Student: How does a nanobody grip a stretch of beta strands where aromatic and aliphatic side chains lie among charged ones, so that covering the oily groups risks cutting polar neighbours off from water? That is the problem posed by this site on a DUF4365 domain-containing protein from Bacillota.

The target, possibly one domain of the full protein: MELSSYGLDVYTSEVDDHGIDFVVKFNNRFIEFQVKSILRTDYIFMTKRHWDITNESLYLFLMIFEQGKEPQPFIIPATAWRVPTDLLKIRDYDGLKSEPEYGMNLSRKNRPLLEEFMIDHFIKKLESI

The starting nanobody: QVQLQESGGGLVQAGGSLRLSCAASGSSISGYIVGWYRQAPGKLRELVAAILTDGSGFYADSVKGRFTISRDNAKNTVYLQMNSLKAEDTAVYYCNANLQRPSDSPEYWGQGTQVTVSS

Backbone model:
Amino acid sequence: MELSSYGLDVYTSEVDDHGIDFVVKFNNRFIEFQVKSILRTDYIFMTKRHWDITNESLYLFLMIFEQGKEPQPFIIPATAWRVPTDLLKIRDYDGLKSEPEYGMNLSRKNRPLLEEFMIDHFIKKLESI
Amino acid sequence: QVQLQESGGGLVQAGGSLRLSCAASGSSISGYIVGWYRQAPGKLRELVAAILTDGSGFYADSVKGRFTISRDNAKNTVYLQMNSLKAEDTAVYYCNANLQRPSDSPEYWGQGTQVTVSS
Repeated sequence: MELSSYGLDVYTSEVDDHGIDFVVKFNNRFIEFQVKSILRTDYIFMTKRHWDITNESLYLFLMIFEQGKEPQPFIIPATAWRVPTDLLKIRDYDGLKSEPEYGMNLSRKNRPLLEEFMIDHFIKKLESI
Repeated sequence: QVQLQESGGGLVQAGGSLRLSCAASGSSISGYIVGWYRQAPGKLRELVAAILTDGSGFYADSVKGRFTISRDNAKNTVYLQMNSLKAEDTAVYYCNANLQRPSDSPEYWGQGTQVTVSS
């Protein structure tokens, strides 16, 4: 686990029926993570049932896999979706039975917008607390 | 104010099972993250399992697959089912309730219950 290499204690679930893949304990805080990976797609999503953008302890751990490159990790706070952008999308299915969703448009045009979510920035923010 | 009381500890043979209970009184713990910690003599206290307010359980690698944390909010109680116990699981087990929000949230500890695993 990438976060373990930074010396953070990681706690994992055996059952993924609540959307949270792992938890990190830092000081007296539990930080909750959902994991998403992309290999050949430019879009990811989380259903609103499993993604609470008001939860300041909830983060997306995003791994981007590209041919000929090392995997690139990013950490995006769920609260970032409070302000939709070209990268961060909200989709509602009015009048449909499908669940509404939060998403990321990871087209090449939008990839530079991930810079602020590099894992090193998250680690520095934790250490400054 | 929350008071926590652990129970269910005792002496058990390696490979056996115990179920610990953390009963809360004073206030509901349904809004708290509850963790089970353990401390062996001469060692630091370590978190082994935590249960979030939505009922999701999370585990340290050393106990994953053997321990199961659960909560019953109607009984104001959190459980730790410990299976396939090993000698290294011998410790005093404490439950902790943490109201993670807002900042400076109260944290409460129980008195602990001894678990001893004999080979």

Tutor: The structures and binding effects here, however plausible, are computed predictions, not measurements. Numbering runs sequentially along each chain, with no antibody scheme. At the start, the binder's CDR2 and nearby framework lie along target Tyr11 to Glu14, while its CDR3 reaches target Asn28, Phe30 and Ser57. Each step is compared with the reference, the best design so far.

Student: Could I33T/G57E give the binder a tighter hold on the target?

Tutor: No, a far looser hold is predicted. In the reference, binder Ile33 rests against target Phe30, and the backbone of binder Gly57 hydrogen-bonds to target Ser13. The variant cannot be placed reliably. Threonine offers less oily surface and glutamate may crowd the strand, but either swap could be responsible.

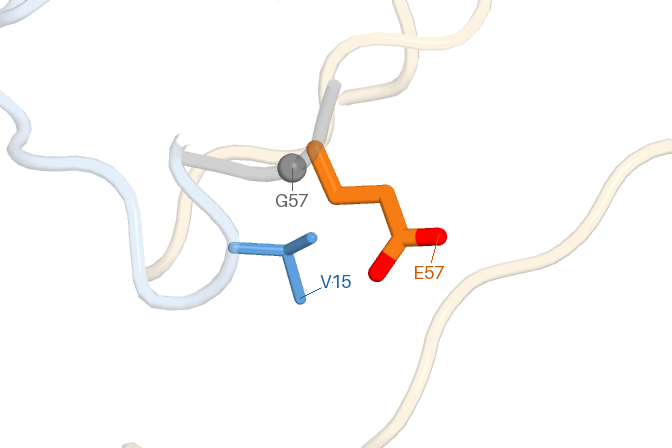
G57E near target Val15, with the old side chain gray, the new one orange and the target blue. In every panel, a dashed line is a polar contact in that particular model; the text goes by what most predictions agree on, which may be fewer bonds.

Student: After I33F/D54Y, how well does this binder bind?

Tutor: Probably about as well as before, by prediction, so the reference stays. Binder Phe33 keeps isoleucine's contact with target Phe30 and also reaches Glu32. Binder Tyr54 lies against target His18, as aspartate does, and adds a hydrogen bond to Glu32. Binder Ser56 loses its contact with that histidine, which may offset the additions.

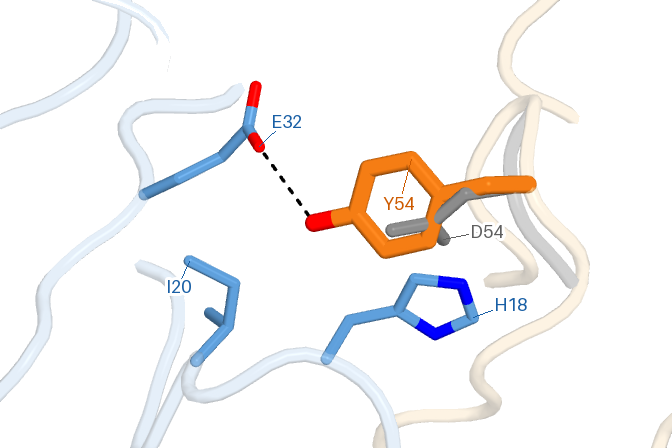
D54Y with target His18, Ile20 and Glu32.

Student: In short, what is the expected effect of G55D/Y59L/R101K?

Tutor: It is expected to diminish binding. Binder Gly55 and Arg101 only graze target His18 and Arg29, respectively, while binder Tyr59 pairs backbone to backbone with target Thr12. Leucine could in principle keep that bond, but without a dependable model of the new complex, the cause stays open.

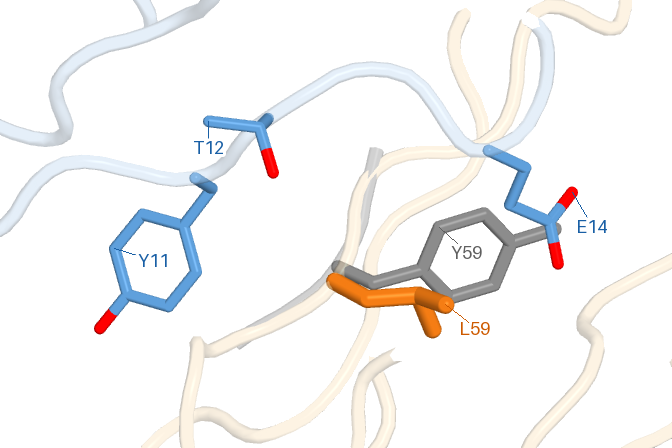
Y59L beside target Tyr11, Thr12 and Glu14.

Student: What outcome for binding would you anticipate from G57L/Q100Y?

Tutor: A large predicted decline. Binder Gln100 lies against target Phe30 and hydrogen-bonds to its backbone and to target Ser57, while binder Gly57 bonds to target Ser13. The new contacts are uncertain. Both swaps add bulk where hydrogen bonds need a close approach, so crowding is a reasonable guess.

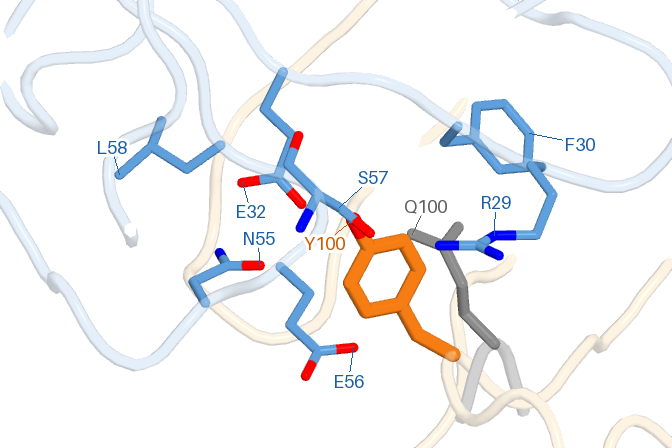
Q100Y, laid onto the earlier design's pose, with target Arg29, Phe30, Glu32 and Ser57.

Student: Could Y59L/R101Y tighten the hold?

Tutor: No, the computed hold is looser. Binder Tyr59's backbone bond to target Thr12 and binder Arg101's light touch on target Arg29 are again at stake, and no trustworthy arrangement emerges. Two losing steps share Y59L, which casts suspicion on it without isolating it.

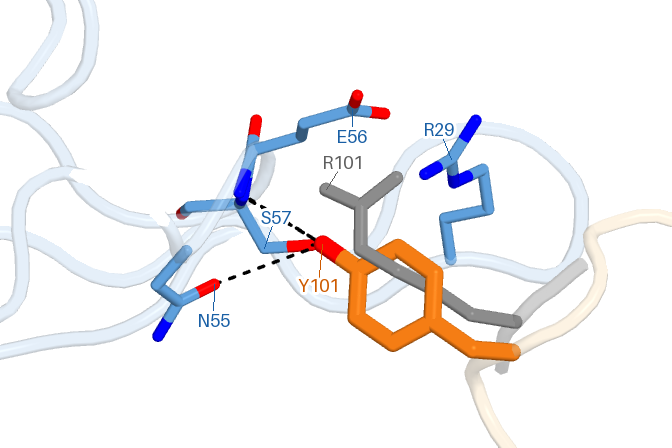
R101Y near target Arg29, Asn55, Glu56 and Ser57.

Student: How well does the binder bind after S56P/F58R?

Tutor: Probably far less well, according to the prediction. Binder Ser56 touches target His18, and binder Phe58 nestles among target Tyr11, Thr12, Ser13, Ile20, Phe22 and Val23. The variant's position is unresolved. Arginine would bring a charge into a largely oily patch, and proline may distort the loop.

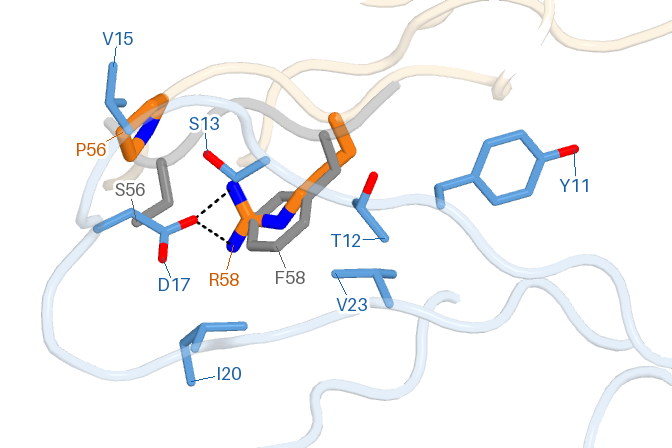
S56P/F58R with target Tyr11, Thr12, Ser13, Ile20 and Val23.

Student: What effect should I expect from P102N/S105T?

Tutor: It is expected to enhance binding, and both swaps enter the reference. Neither old residue has a lasting target contact. Now binder Asn102 brushes target Arg29, and binder Thr105 brushes target Asn28 and Arg29. Binder Leu52 gains contact with target Ile20, while binder Ser56 leaves target His18. Such light contacts explain little, though removing proline may let CDR3 settle differently.

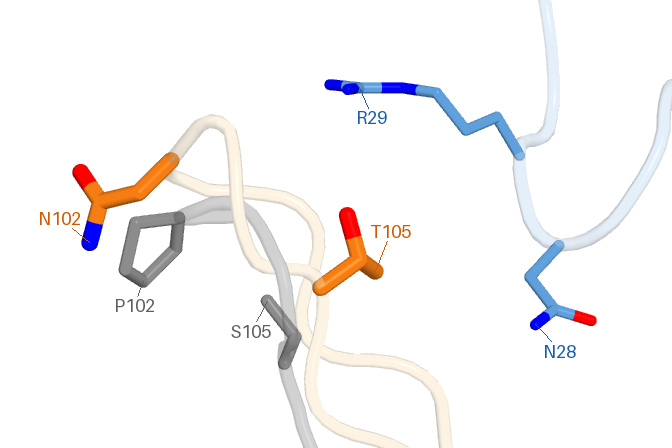
P102N/S105T beside target Asn28 and Arg29.

Student: If the binder carried F58L/Q100P, what would you anticipate?

Tutor: A steep decline in predicted binding, with no reliable placement. Leucine is oily but lacks the broad ring that binder Phe58 sets among target Tyr11, Ile20 and their neighbours. Proline cannot reproduce binder Gln100's side-chain hydrogen bonding around target Phe30 and Ser57. Either loss could matter.

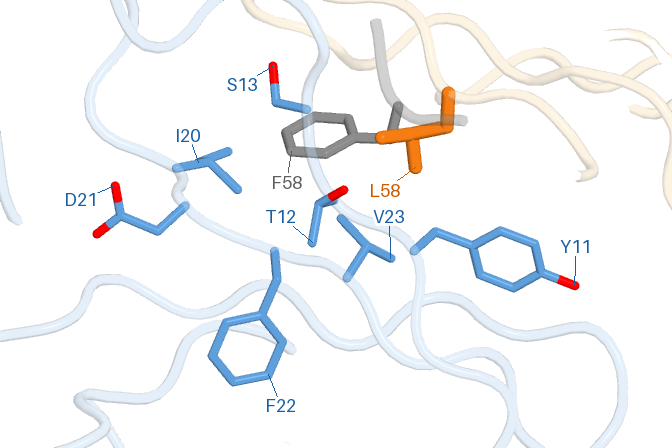
F58L among target Tyr11, Thr12, Ser13, Ile20, Phe22 and Val23.

Student: Could D54E/P106I give a tighter hold?

Tutor: Yes, the modelled hold is tighter, and this becomes the reference. Neither position contacts the target steadily, before or after. Elsewhere, binder Ser56 regains target His18 and hydrogen-bonds to it, binder Asn98 meets target Phe30, and binder Leu52 leaves target Ile20. The benefit seems indirect and cannot be assigned to one swap.

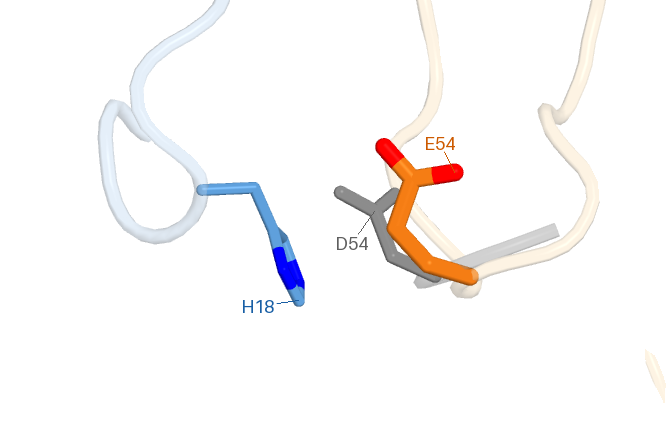
D54E near target His18.

Student: After T53V/N102P, how well does it bind?

Tutor: About as well as before, the prediction suggests, so neither swap is kept. Binder position 53 has no steady contact with either side chain. At binder position 102, asparagine skims target Arg29 and Glu56, and proline skims only Glu56. Binder Tyr37 gains packing against target Lys25 as binder Ser56 loses it against target His18. Restoring proline seems to cost little, which weakens the idea that its removal drives the earlier gain.

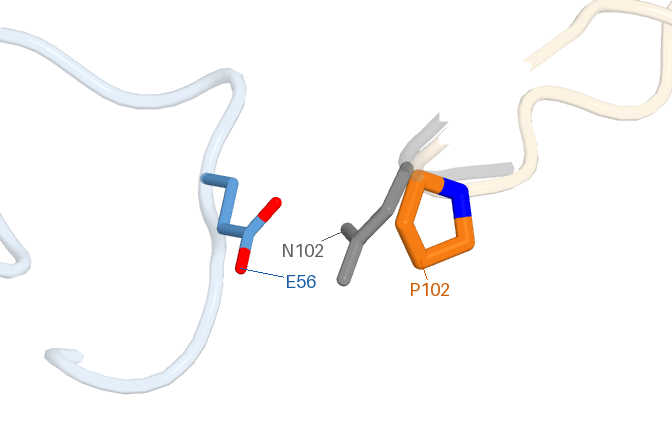
N102P beside target Glu56.

Student: Briefly, what is the expected effect of G57H/Q100T?

Tutor: It is expected to diminish binding greatly. Binder His57 keeps the backbone bond to target Ser13, but binder Thr100 loses glutamine's hydrogen bonds and merely grazes target Arg29 and Ser57. The backbones of binder Arg101 and Asp104 also release target Arg29, and binder Glu54 sits near the like charge of target Glu32. Threonine may be too short to anchor CDR3, though histidine could share the blame.

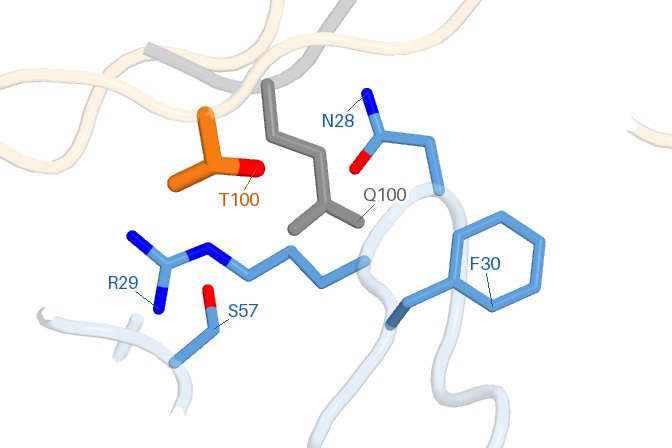
Q100T with target Asn28, Arg29, Phe30 and Ser57.

Student: What would you anticipate with T105R/E107L?

Tutor: A large decline in computed binding. In this reference, binder Thr105 leans on target Asn28 and hydrogen-bonds to Arg29. Its replacement hardly reaches that arginine, perhaps because the positive charges repel. Binder position 107 only brushes target Asn28 either way. Farther off, binder Tyr37 and Ser56 lose their bonds to target Lys25 and His18.

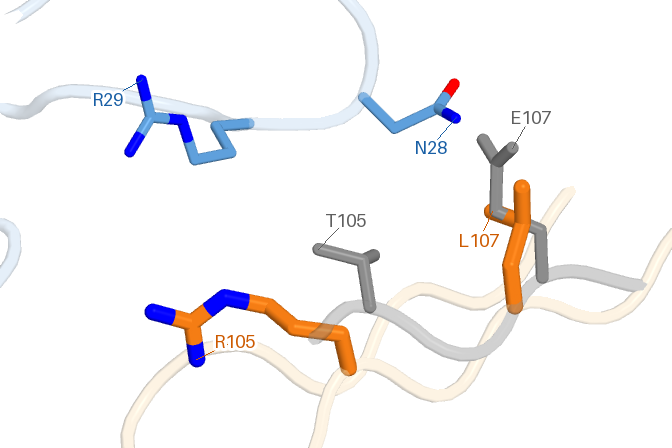
T105R/E107L near target Asn28 and Arg29.

Student: Could S56A/Q100S strengthen the hold?

Tutor: No, a looser hold is predicted. Binder Ala56 lacks serine's hydroxyl and loses target His18. Binder Ser100 makes only glancing contacts, without the bonds to target Phe30 and Ser57, and binder Arg101, Asp104 and Thr105 lose theirs to target Arg29. As with threonine, polarity without glutamine's reach appears insufficient.

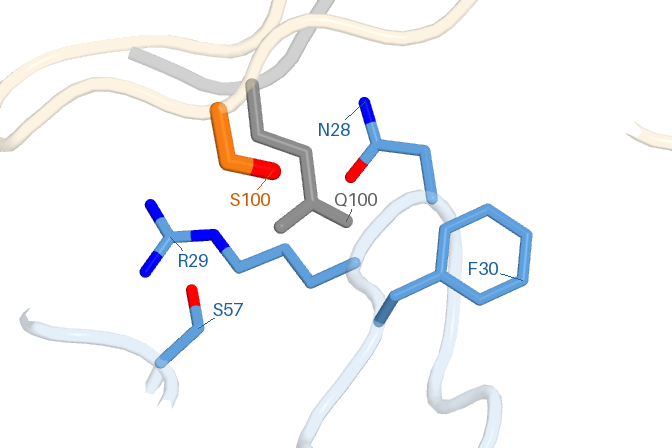
Q100S with target Asn28, Arg29, Phe30 and Ser57.

Student: How well does it bind after L52H/N98L/E107D?

Tutor: Probably better, by prediction, and all three swaps join the reference. Where binder Leu52 touches target Val23 and Glu32, histidine touches Ile20 and Glu32 and hydrogen-bonds to the latter, which plausibly suits this half-oily, half-charged spot. Binder Leu98 gives up a bond to target Asn28's backbone but stays against Phe30, while binder Asp107 turns a faint contact with target Asn28 into a hydrogen bond. Binder Asn102 gains bonds to the backbones of target Thr54 and Glu56, although binder Ser56 and Asp104 lose theirs to target His18 and Arg29. No swap can be credited alone.

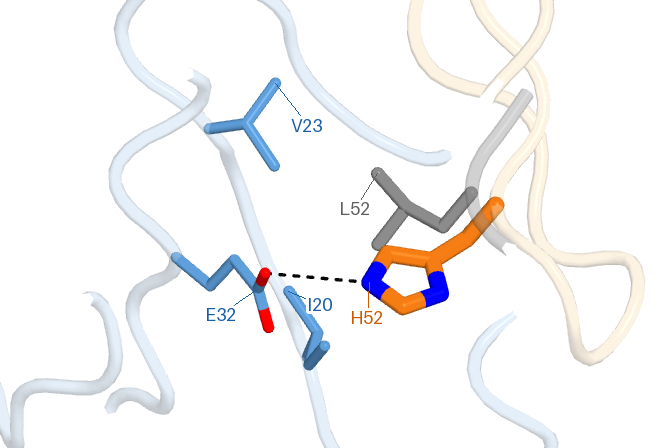
L52H with target Ile20, Val23 and Glu32.

Student: What is the expected effect of Y59H/N102R?

Tutor: It is expected to diminish binding sharply. Binder Arg102 forms a salt bridge with target Glu56 but forfeits asparagine's bonds to that loop's backbone. Binder His59 keeps the pairing with target Thr12 and touches Glu14, yet binder Gly57 loses its bond to target Ser13. A salt bridge competing with water may not repay those losses.

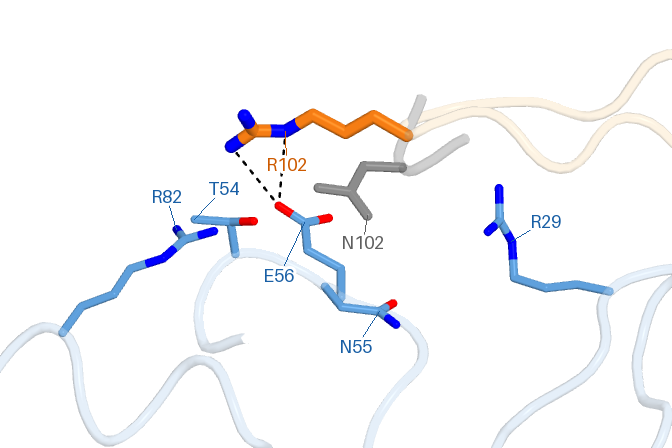
N102R with target Arg29, Thr54, Asn55, Glu56 and Arg82.

Student: What outcome would you anticipate from Y59H/T105I?

Tutor: A predicted decline, so the reference stands. Binder His59 again preserves the backbone bond to target Thr12. Binder Ile105 keeps threonine's contact with target Arg29 and adds Asn28, but binder Asp107 loses its bond to that asparagine. Isoleucine may disturb this polar corner, or the tyrosine ring may matter in ways the contacts do not show.

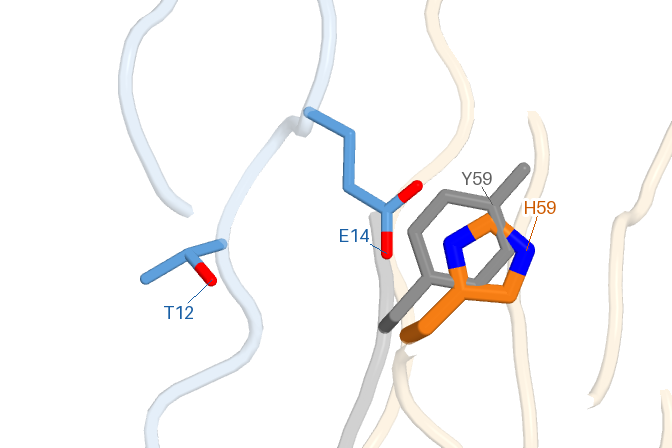
Y59H beside target Thr12 and Glu14.

Student: Which design comes out best overall?

Tutor: The one carrying L52H/D54E/N98L/P102N/S105T/P106I/E107D, predicted to bind far better than the start, with a confidently modelled interface.

Its sequence: QVQLQESGGGLVQAGGSLRLSCAASGSSISGYIVGWYRQAPGKLRELVAAIHTEGSGFYADSVKGRFTISRDNAKNTVYLQMNSLKAEDTAVYYCNALLQRNSDTIDYWGQGTQVTVSS

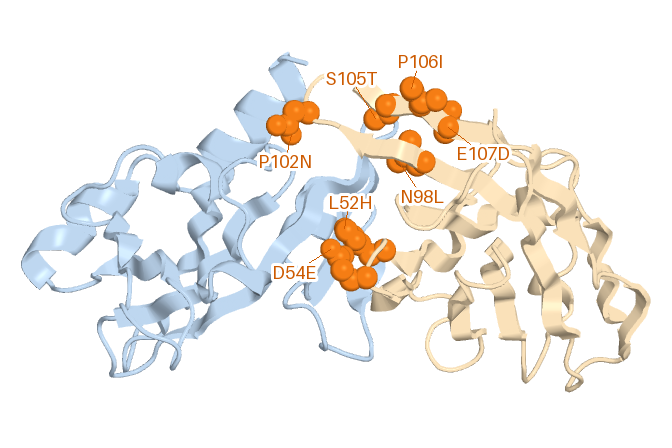
The whole final complex, with the target pale blue, the binder pale orange and side chains that differ from the start as orange spheres.

Student: So what does this target want from a binder?

Tutor: The predictions favor oily cover bordered by well-placed hydrogen bonds, though every step combines swaps, so individual preferences are inferred. Binder Phe58 supplies an aromatic ring for the patch around target Tyr11, Ile20 and Val23, flanked by binder Gly57 and Tyr59 bonding through their backbones. Binder Ile33, Leu47, Ala50 and Leu98 give target Phe30 nonpolar company, and binder Gln100 has the reach to bond to its backbone. Around the edge, polar binder residues Tyr37, Lys64, His52, Asp107 and Asn102 meet target Lys25, Thr12, Glu32, Asn28 and the Thr54 to Glu56 backbone, respectively.

The predictions disfavor designs that enlarge binder Gly57, replace its Phe58, Tyr59 or Gln100, or put arginine at its positions 102 or 105. They favor preserving the hydrogen bonds to the target's backbone over trading them for a new charge pair.